The target is a bacterial PIN domain-containing protein, a member of a fold family best known for enzymes that cut RNA. The binder is a minibinder, a single small chain of 70 residues. Everything here about structure and binding is a computed prediction; nothing was measured.

Target sequence: MKLTLDHNVIIDLAHGCANVARLREILVANEHEAYVVEMGASEMRKMGVRPDRYDLFEELLKQAGVESLPRLAPMMICDVTFWDHGLFADESMVELATQVERVLFGQSESIDIAAERQDSSKYAAWLNRLCDVHTMWCHLHYKNEIFVTSDRNFHKSSKRPSLVSLGAGQIRRPELL

Starting binder sequence: MIKFKDGREAIKYVVEKLGEVKSEEDIEIVAKKILEVVGNSGFFIPGYVNPPSLEEVKNAVRRYLDELKK

The predicted pose of the binder on its target:
């Protein structure tokens, strides 16, 4: 089956956390197609990672032992994604992302990134929402079958059925694979 | 007007069309050409649209060239 690995799972793999021990066995067994989401590189910006430091994302993937896994490119979002690792969007792609955002957060919110600076709490909250939306968008767009995440927002009973109706398939915690 | 799937396809197209790219001057020429070929692509978030900077495209070209050496 095709697995989408959320960024929190990659971080836990890199740190050798117990909750990903089962996932590591599955990856070593190579019985499934596992995918890394490149939106995770953009999520590192909340930790002060400069926008030209894609190499730090690659270092994290190496530490997690997943640098050789295929990577899913998100839609290109200027000042957020890495330009060479982003798709040019079309209306249907944007519509799907809007549906995901509505399910996860109810409404979209625009900010002036240049005015908010990267270290503001408002910018960090907006970036977290954006990364969640576009990570799930990748899972849906590339038609993967199992979304692996520890993020509680994806596991809420008020949201999971709507994500499944959009095509998410299974949404699983890494320890319950 | 040529349509590309992603930024990497646009980089590949221009690099292959211009041939050998070695110097920082070459990289700047490539990056400027890429921006001309793709135009002012708007991106989606409602009320939020920015073109990429020249430096961002130059960094992407450098990453592409580094990958070719591997």
């Amino acid at each position: 089956m095709k697995l989408t690995l959320d960024h929190n799972v990659i971080i836990d793999l890199a740190h050798g956390c117990a909750n990903v021990a089962r996932l590591r066995e599955i990856l070593v067994a190579n019985e499934h197609e596992a995918y890394v989401v490149e939106m995770g590189a953009s999520e590192m910006r909340k930790m002060g990672v400069r926008p030209d430091r894609y190499d730090l994302f690659e270092e994290l993937l190496k530490q997690a032992g997943v640098e050789s896994l295929p990577r899913l490119a998100p839609m290109m979002i200027c000042d957020v994604t890495f330009w060479d690792h982003g798709l040019f969007a079309d209306e249907s792609m944007v519509e799907l992302a809007t549906q995901v955002e509505r399910v996860l957060f109810g409404q979209s919110e625009s900010i002036d990134i240049a005015a908010e600076r990267q270290d503001s709490s408002k910018y960090a909250a907006w970036l977290n929402r954006l990364c969640d939306v576009h990570t799930m968008w990748c899972h849906l767009h590339y038609k993967n079958e199992i979304f692996v995440t520890s993020d509680r927002n994806f596991h809420k009973s008020s949201k999971r059925p709507s994500l499944v109706s959009l095509g998410a398939g299974q949404i699983r915690r890494p320890e319950l694979l | 007007m040529i349509k590309f799937k992603d930024g990497r396809e646009a980089i590949k197209y221009v690099v292959e069309k211009l041939g050998e790219v070695k110097s920082e001057e070459d990289i700047e020429i490539v990056a400027k050409k890429i921006l001309e070929v793709v135009g002012n692509s708007g991106f989606f978030i409602p009320g939020y649209v920015n073109p990429p900077s020249l430096e961002e495209v130059k960094n992407a070209v450098r990453r592409y060239l580094d990958e070719l050496k591997k």

The site centers on a target loop running from M75 to D90. It mixes greasy side chains (W83, L87, F88) with acidic ones (D79, D84, D90). Around it lie the P51–D52 loop, Y54, and helix residues such as V94, I113, W126 and L130.

In the starting model, the binder's F4 and F43 pack against the target's F88, while K5 and D6 lie against L87. The backbones of K5 and G7 hydrogen-bond to those of F88 and G86. I11 (helix 1), I34 (helix 2) and P52 (loop) contact W83. On helix 3, A60 packs against D84 and R63 forms a salt bridge with it, while E56 touches W83 but sits near the like-charged D79. N50, in a loop, rests on C78. This design is the first incumbent, and each mutant is compared with the incumbent of its moment.

## Mutant 1: F4Y/V38M

Adding F4Y/V38M to the binder should make binding much weaker. In the incumbent, F4 sits in the first loop against the target's F88, and V38, on helix 2, only grazes that residue. The mutant's model settles on no reliable pose, so there are no new contacts to interpret. Tyrosine adds a polar hydroxyl at a greasy contact, which may contribute, but the pair can't be separated. The incumbent stays.

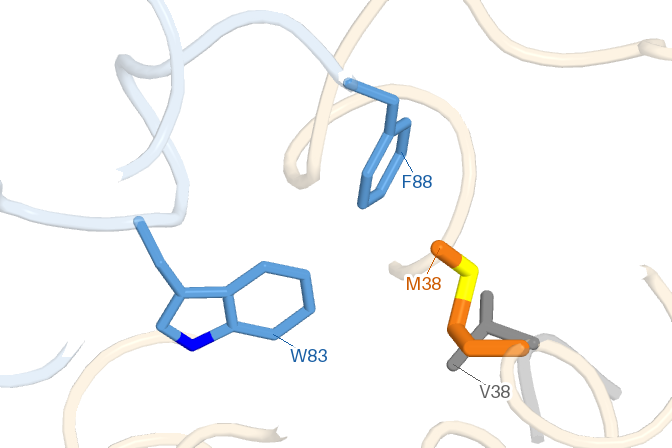
Close-up of V38M, with the old side chain gray, the new one orange, and the target's W83 and F88 blue. Dashes in these pictures mark polar contacts in a single prediction; the text counts only contacts that most of the models share.

## Mutant 2: A60H/R63H

What is modeled in this case is A60H/R63H, and it appears to impair binding to the target severely. Both positions lie on helix 3 and face the target's D84: A60 packs against it and R63 pairs with its charge. No dependable pose survives the edits. Histidine carries a positive charge less reliably than arginine, so a weakened pairing with D84 is one plausible cause. The incumbent is kept.

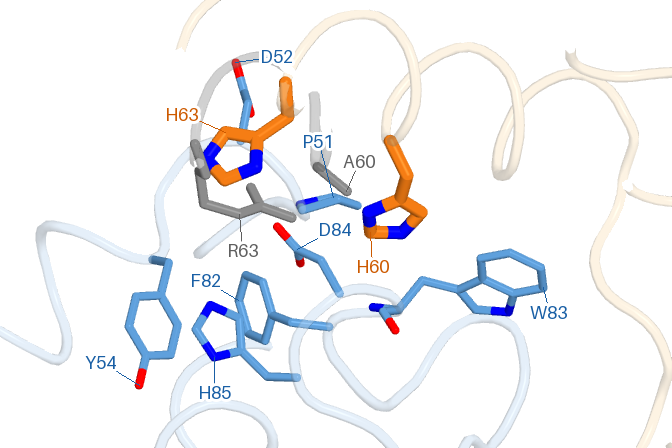
Close-up of A60H and R63H, with target residues including Y54, W83, D84 and H85.

## Mutant 3: F4W/N50V

If F4W/N50V is made, the binder is predicted to bind the target about equally well. W4 still packs against the target's F88, and V50, in the loop before helix 3, still rests on C78. Elsewhere, A10 picks up F88 while I11 loses D84. Tryptophan is aromatic like phenylalanine, which probably helps it fill the same role. With no gain predicted, neither edit is carried forward.

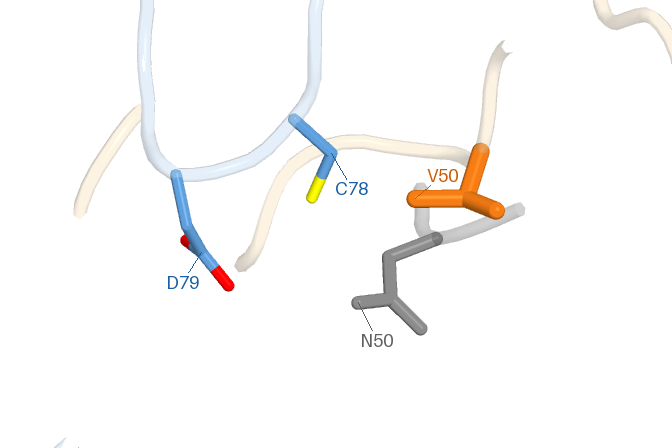
Close-up of N50V beside the target's C78 and D79.

## Mutant 4: N59A

Adding N59A to the binder should make binding no different. On helix 3, N59 only brushes the target's D52, whereas A59 packs on both P51 and D52. The binder's A10 and V38 also reach W83 in this model, and E56 forms a salt bridge with the target's R45. The contact list looks richer, yet the prediction doesn't improve, and the contacts don't explain why. The incumbent stays.

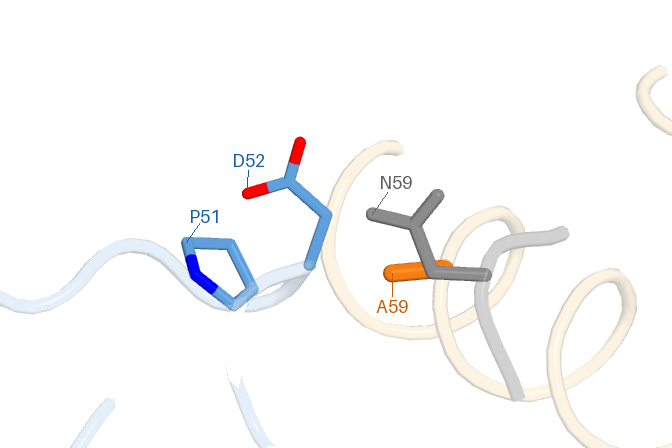
Close-up of N59A beside the target's P51 and D52.

## Mutant 5: N50K

What is modeled in this case is N50K, and it appears to leave binding to the target essentially unaffected. The loop residue packs on the target's C78 before and after. Lysine is positively charged and D79 is nearby, but no salt bridge appears in the model, which may be why the charge brings no predicted benefit. The incumbent stays.

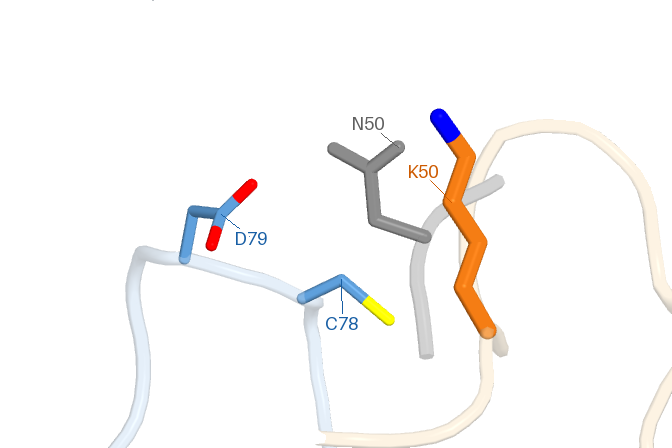
Close-up of N50K beside the target's C78 and D79.

## Mutant 6: P46R/G47V

If P46R/G47V is made, the binder is predicted to bind the target better. Both residues sit in the loop between helices 2 and 3. P46 has no steady contact, and G47 just grazes the target's S110. In the mutant, R46 packs on I77 and V94, its backbone hydrogen-bonds to that of C78, and V47 packs on C78.

Nearby, A10 gains W83, F44 gains A89 and Y48 gains L130, while P52 gives up W83. Larger side chains probably let this loop cover more of the target, though the two edits' shares are unknown. Both are carried forward in the new incumbent.

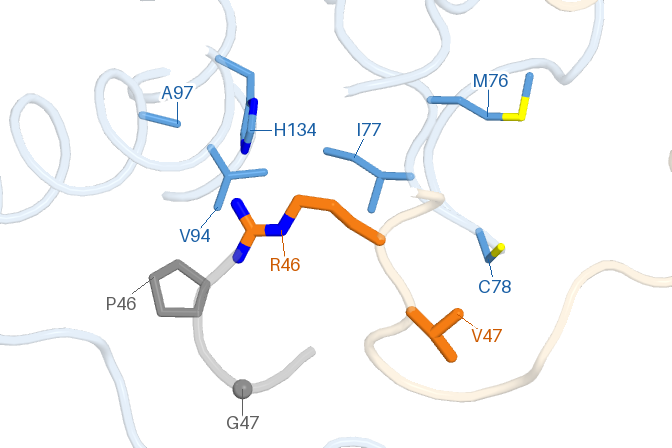
Close-up of P46R and G47V, the old binder laid onto the new pose, with target residues including I77, C78 and V94.

## Mutant 7: I2L/E56D

Adding I2L/E56D to the binder should make binding tighter. Residue 2, near the start of the chain, has no steady target contact before or after. On helix 3, E56 pairs with the target's R45 and packs on W83, but sits near the acidic D79. D56 loses the first two contacts and remains near D79. On paper that is a loss, so the contacts don't account for the predicted gain, and it can't be assigned to either edit. Both join the incumbent.

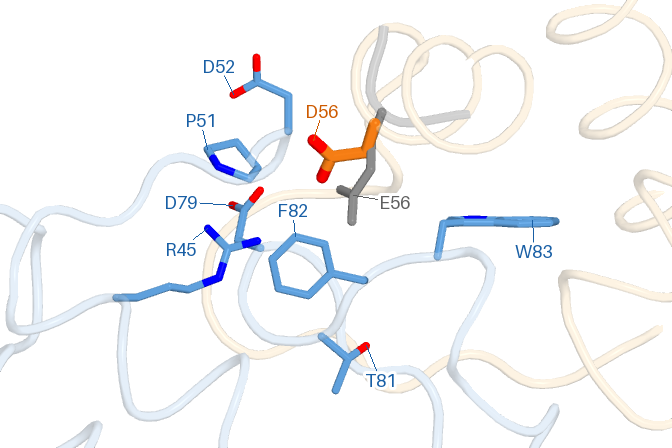
Close-up of E56D, with target residues including R45, D79 and W83.

## Mutant 8: D6S/A60L

What is modeled in this case is D6S/A60L, and it appears to impair binding to the target severely. D6, in the first loop, packs on the target's L87; A60, on helix 3, packs on D84. The mutant has no trustworthy pose. Leucine is much larger than alanine, so crowding at position 60 is a reasonable suspicion, but this pair alone can't show it. The incumbent stays.

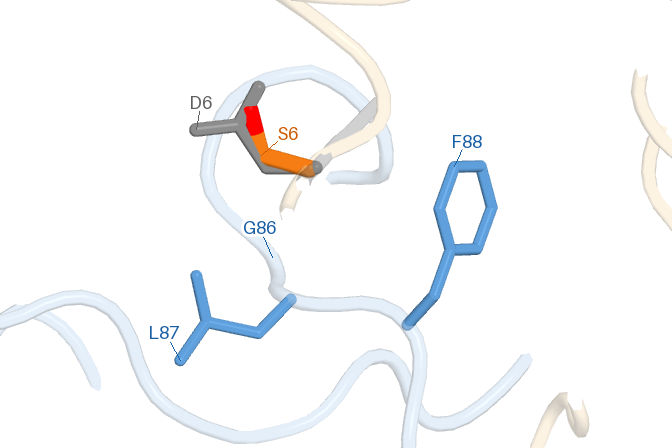
Close-up of D6S beside the target's G86, L87 and F88.

## Mutant 9: D56L/R63K

If D56L/R63K is made, the binder is predicted to bind the target far worse. Both edits are on helix 3. L56 packs on the target's P51, D52 and D79. K63 keeps the salt bridge with D84 and gains a hydrogen bond to H85, but loses R63's packing on Y54. F44 also gains E91.

Contacts are plentiful, so their number is no guide here. One possible factor is that L56 puts a greasy side chain beside acidic residues. The edits aren't separated, and the incumbent stays.

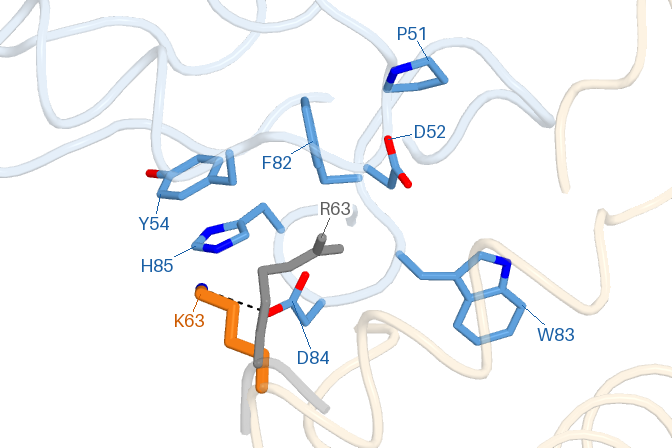
Close-up of R63K, with target residues including Y54, D84 and H85.

## Mutant 10: A10S

Adding A10S to the binder should make binding tighter. A10, on helix 1, packs on the target's W83 and F88. S10 stays against F88 and exchanges its packing on W83 for a hydrogen bond to that residue. Serine is small and polar, so it probably adds this bond without much crowding. As the only edit, A10S takes the credit for the predicted gain, and it is carried forward.

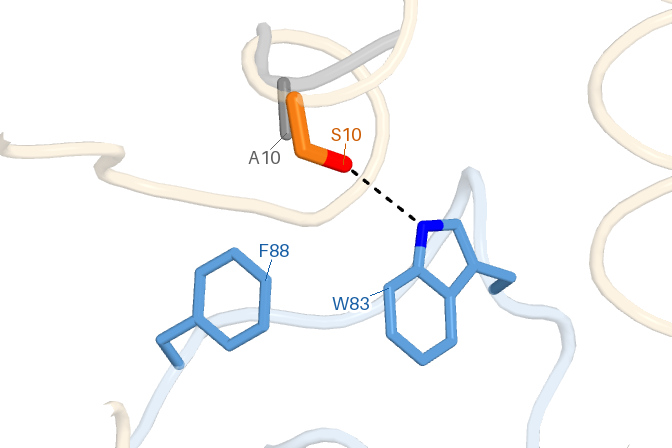
Close-up of A10S beside the target's W83 and F88.

## Mutant 11: V38F/P52I

What is modeled in this case is V38F/P52I, and it appears to impair binding to the target. F38, on helix 2, keeps V38's contacts with W83 and F88. In the loop, residue 52 moves from C78 to W83.

The neighbors rearrange: F44 loses its backbone hydrogen bond and packing at A89 and turns up on M76, F43 takes over the backbone bond, I45 reaches M75, and L35 leaves W83. Added bulk may be disturbing a fitted loop, but which edit matters is unclear. The incumbent stays.

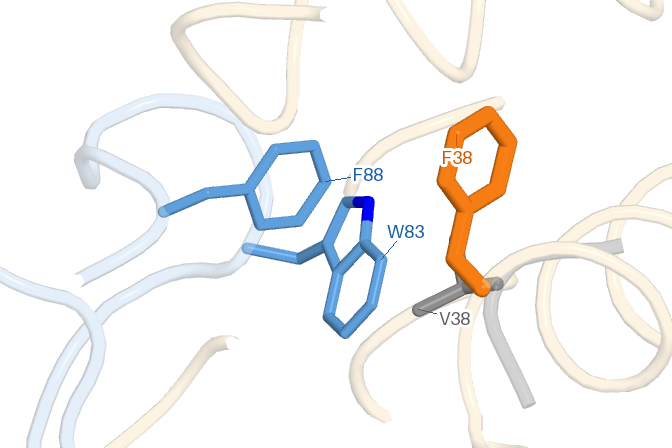
Close-up of V38F beside the target's W83 and F88.

## Mutant 12: F4K/F44G

If F4K/F44G is made, the binder is predicted to bind the target worse. K4 has no steady contact where F4 packed on the target's F88. In the second loop, G44 keeps the backbone hydrogen bond with A89 but loses F44's packing on A89 and V94. The likely cost is greasy contact, given up at both positions, with no way to divide it. The incumbent stays.

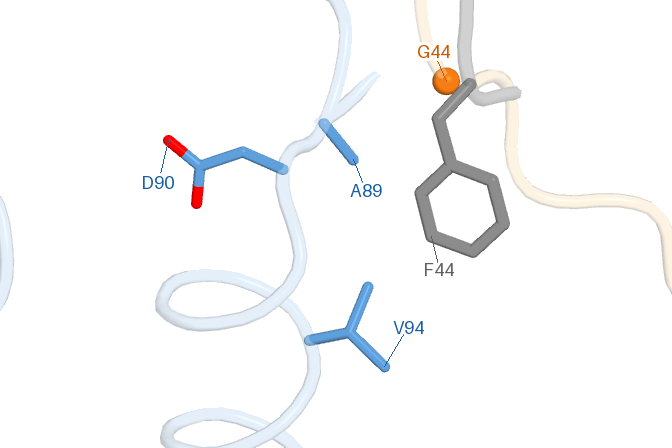
Close-up of F44G beside the target's A89, D90 and V94.

## Mutant 13: I45E/P52W

Adding I45E/P52W to the binder should make binding weaker. I45, a loop residue, packs on the target's M76, W83 and F88; E45 holds no steady contact. W52 reaches further than P52, touching M76, I77 and W83 as well as C78.

The whole pose shifts, though, and F44 and R46 lose their backbone hydrogen bonds with A89 and M76, while R46 leaves I77. A charged glutamate suits a greasy pocket poorly, which may outweigh what W52 gains. The incumbent stays.

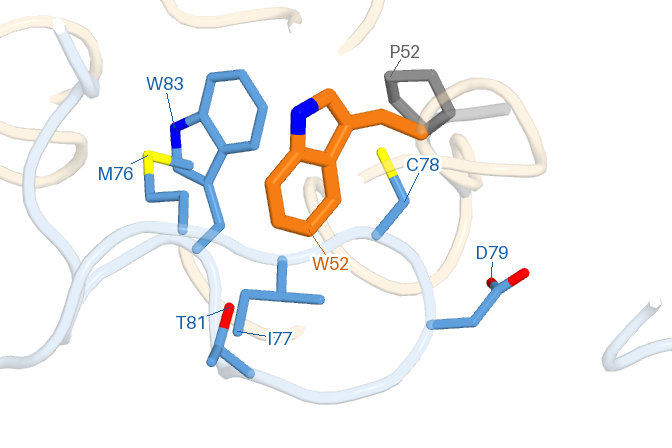
Close-up of P52W, with target residues including I77, C78 and W83.

## Mutant 14: G7E/Y48I

What is modeled in this case is G7E/Y48I, and it appears to impair binding to the target severely. G7, at the start of helix 1, makes a backbone hydrogen bond with G86. Y48, in the loop, packs on I77, W126 and L130. The mutant yields no believable pose. Glutamate brings bulk and negative charge to a spot close to the acidic D84, a possible problem, but Y48I could matter as much. The incumbent stays.

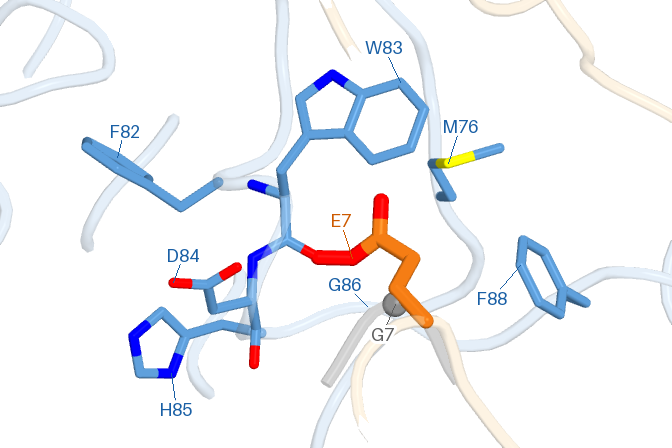
Close-up of G7E, with target residues including D84, G86 and F88.

## Mutant 15: A60V

If A60V is made, the binder is predicted to bind the target far worse. On helix 3, V60 touches the same target residues as A60, W83 and D84. The one listed change is that the binder's E67 now lies near D84, a like charge. Valine is bulkier than alanine, so a tight fit is the likeliest reading, although the contacts don't prove it. The incumbent stays.

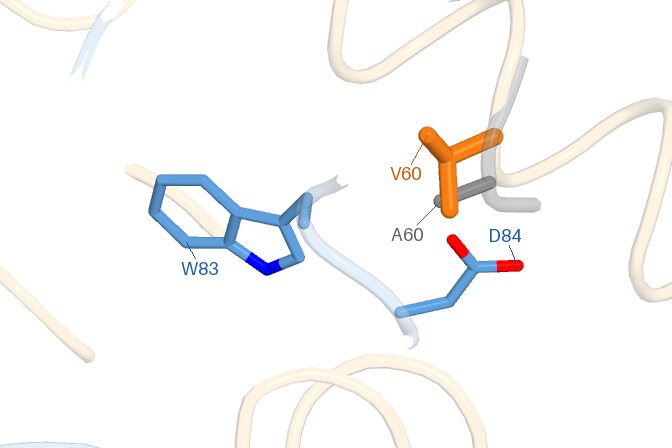
Close-up of A60V beside the target's W83 and D84.

## Mutant 16: A60L

Adding A60L to the binder should make binding much weaker. Here the edit stands alone, and the contacts of A60 with W83 and D84 give way to a model without a credible pose. Leucine is larger still than valine, which again points to limited room. The incumbent stays.

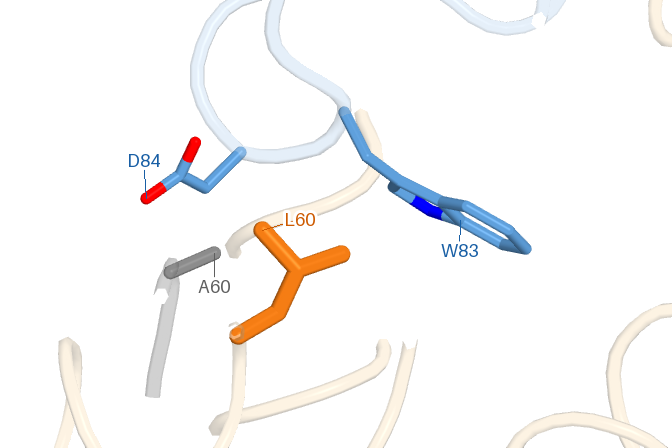
Close-up of A60L beside the target's W83 and D84.

## Mutant 17: I11L/I45V

What is modeled in this case is I11L/I45V, and it appears to impair binding to the target. I11, on helix 1, packs on W83 and D84, but L11 only skims D84. V45 loses I45's contacts with M76, W83 and F88.

R8 gains D84, while F44 loses its backbone bond and packing at A89 and R46 leaves I77. Valine is shorter than isoleucine, which may leave it out of reach. The pair isn't separated, and the incumbent stays.

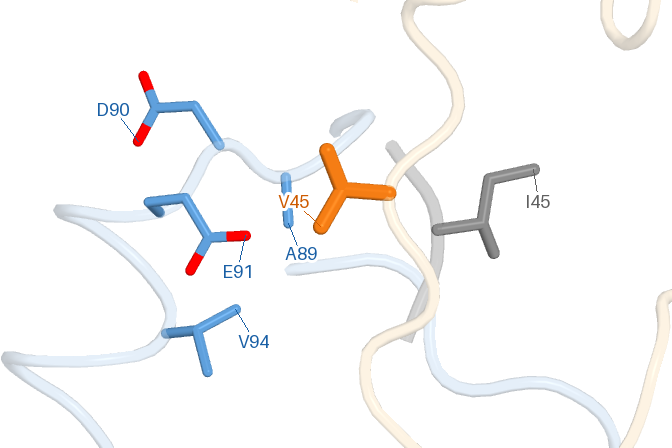
Close-up of I45V, the old binder laid onto the new pose, with the target's A89, D90, E91 and V94.

## The final design

The best design overall is the incumbent formed at mutant 10. It carries I2L, A10S, P46R, G47V and E56D, and is predicted to bind far better than the start.

Final binder sequence: MLKFKDGRESIKYVVEKLGEVKSEEDIEIVAKKILEVVGNSGFFIRVYVNPPSLEDVKNAVRRYLDELKK

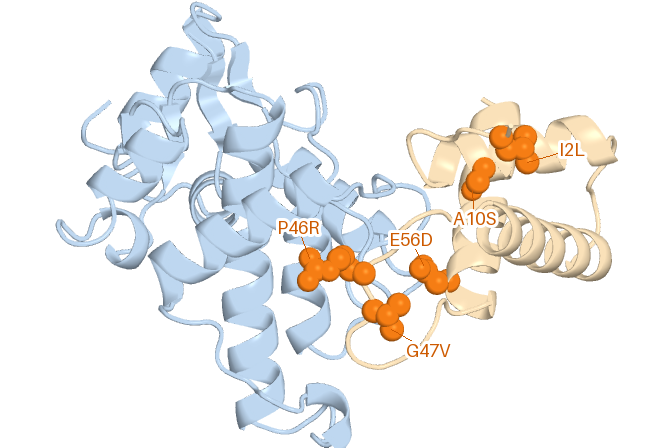
The whole final complex, target pale blue and binder pale orange, with side chains that differ from the start as orange spheres.

## What this target wants from a binder

The predictions favor greasy side chains around the target's W83 and F88. Binder positions 4, 11, 38, 44 and 45 serve this area, extending to A89 and V94. Position 4 seems to want an aromatic: tryptophan holds its place, while lysine and tyrosine appear only in losing pairs. I45 looks worth keeping, since glutamate and valine both lose its contacts, though each was tested with a second edit.

Position 10 favors a small polar residue; serine's benefit is isolated. Position 60 needs to stay small: valine and leucine each fail alone, and histidine fails in a pair. Beside it, an arginine at 63 suits the acidic D84, but its replacements were never tested alone.

The loop at 46 and 47 favors arginine and valine together, reaching I77, C78 and V94. Y48 and G7 are best left alone, on the evidence of one shared failure. Position 56 is less clear: aspartate arrives with a gain and leucine with a large loss, both in pairs. Positions 50 and 59 tolerate change without predicted benefit.

Above all, the predictions warn against bulk at position 60 and against judging an edit by how many contacts it appears to add.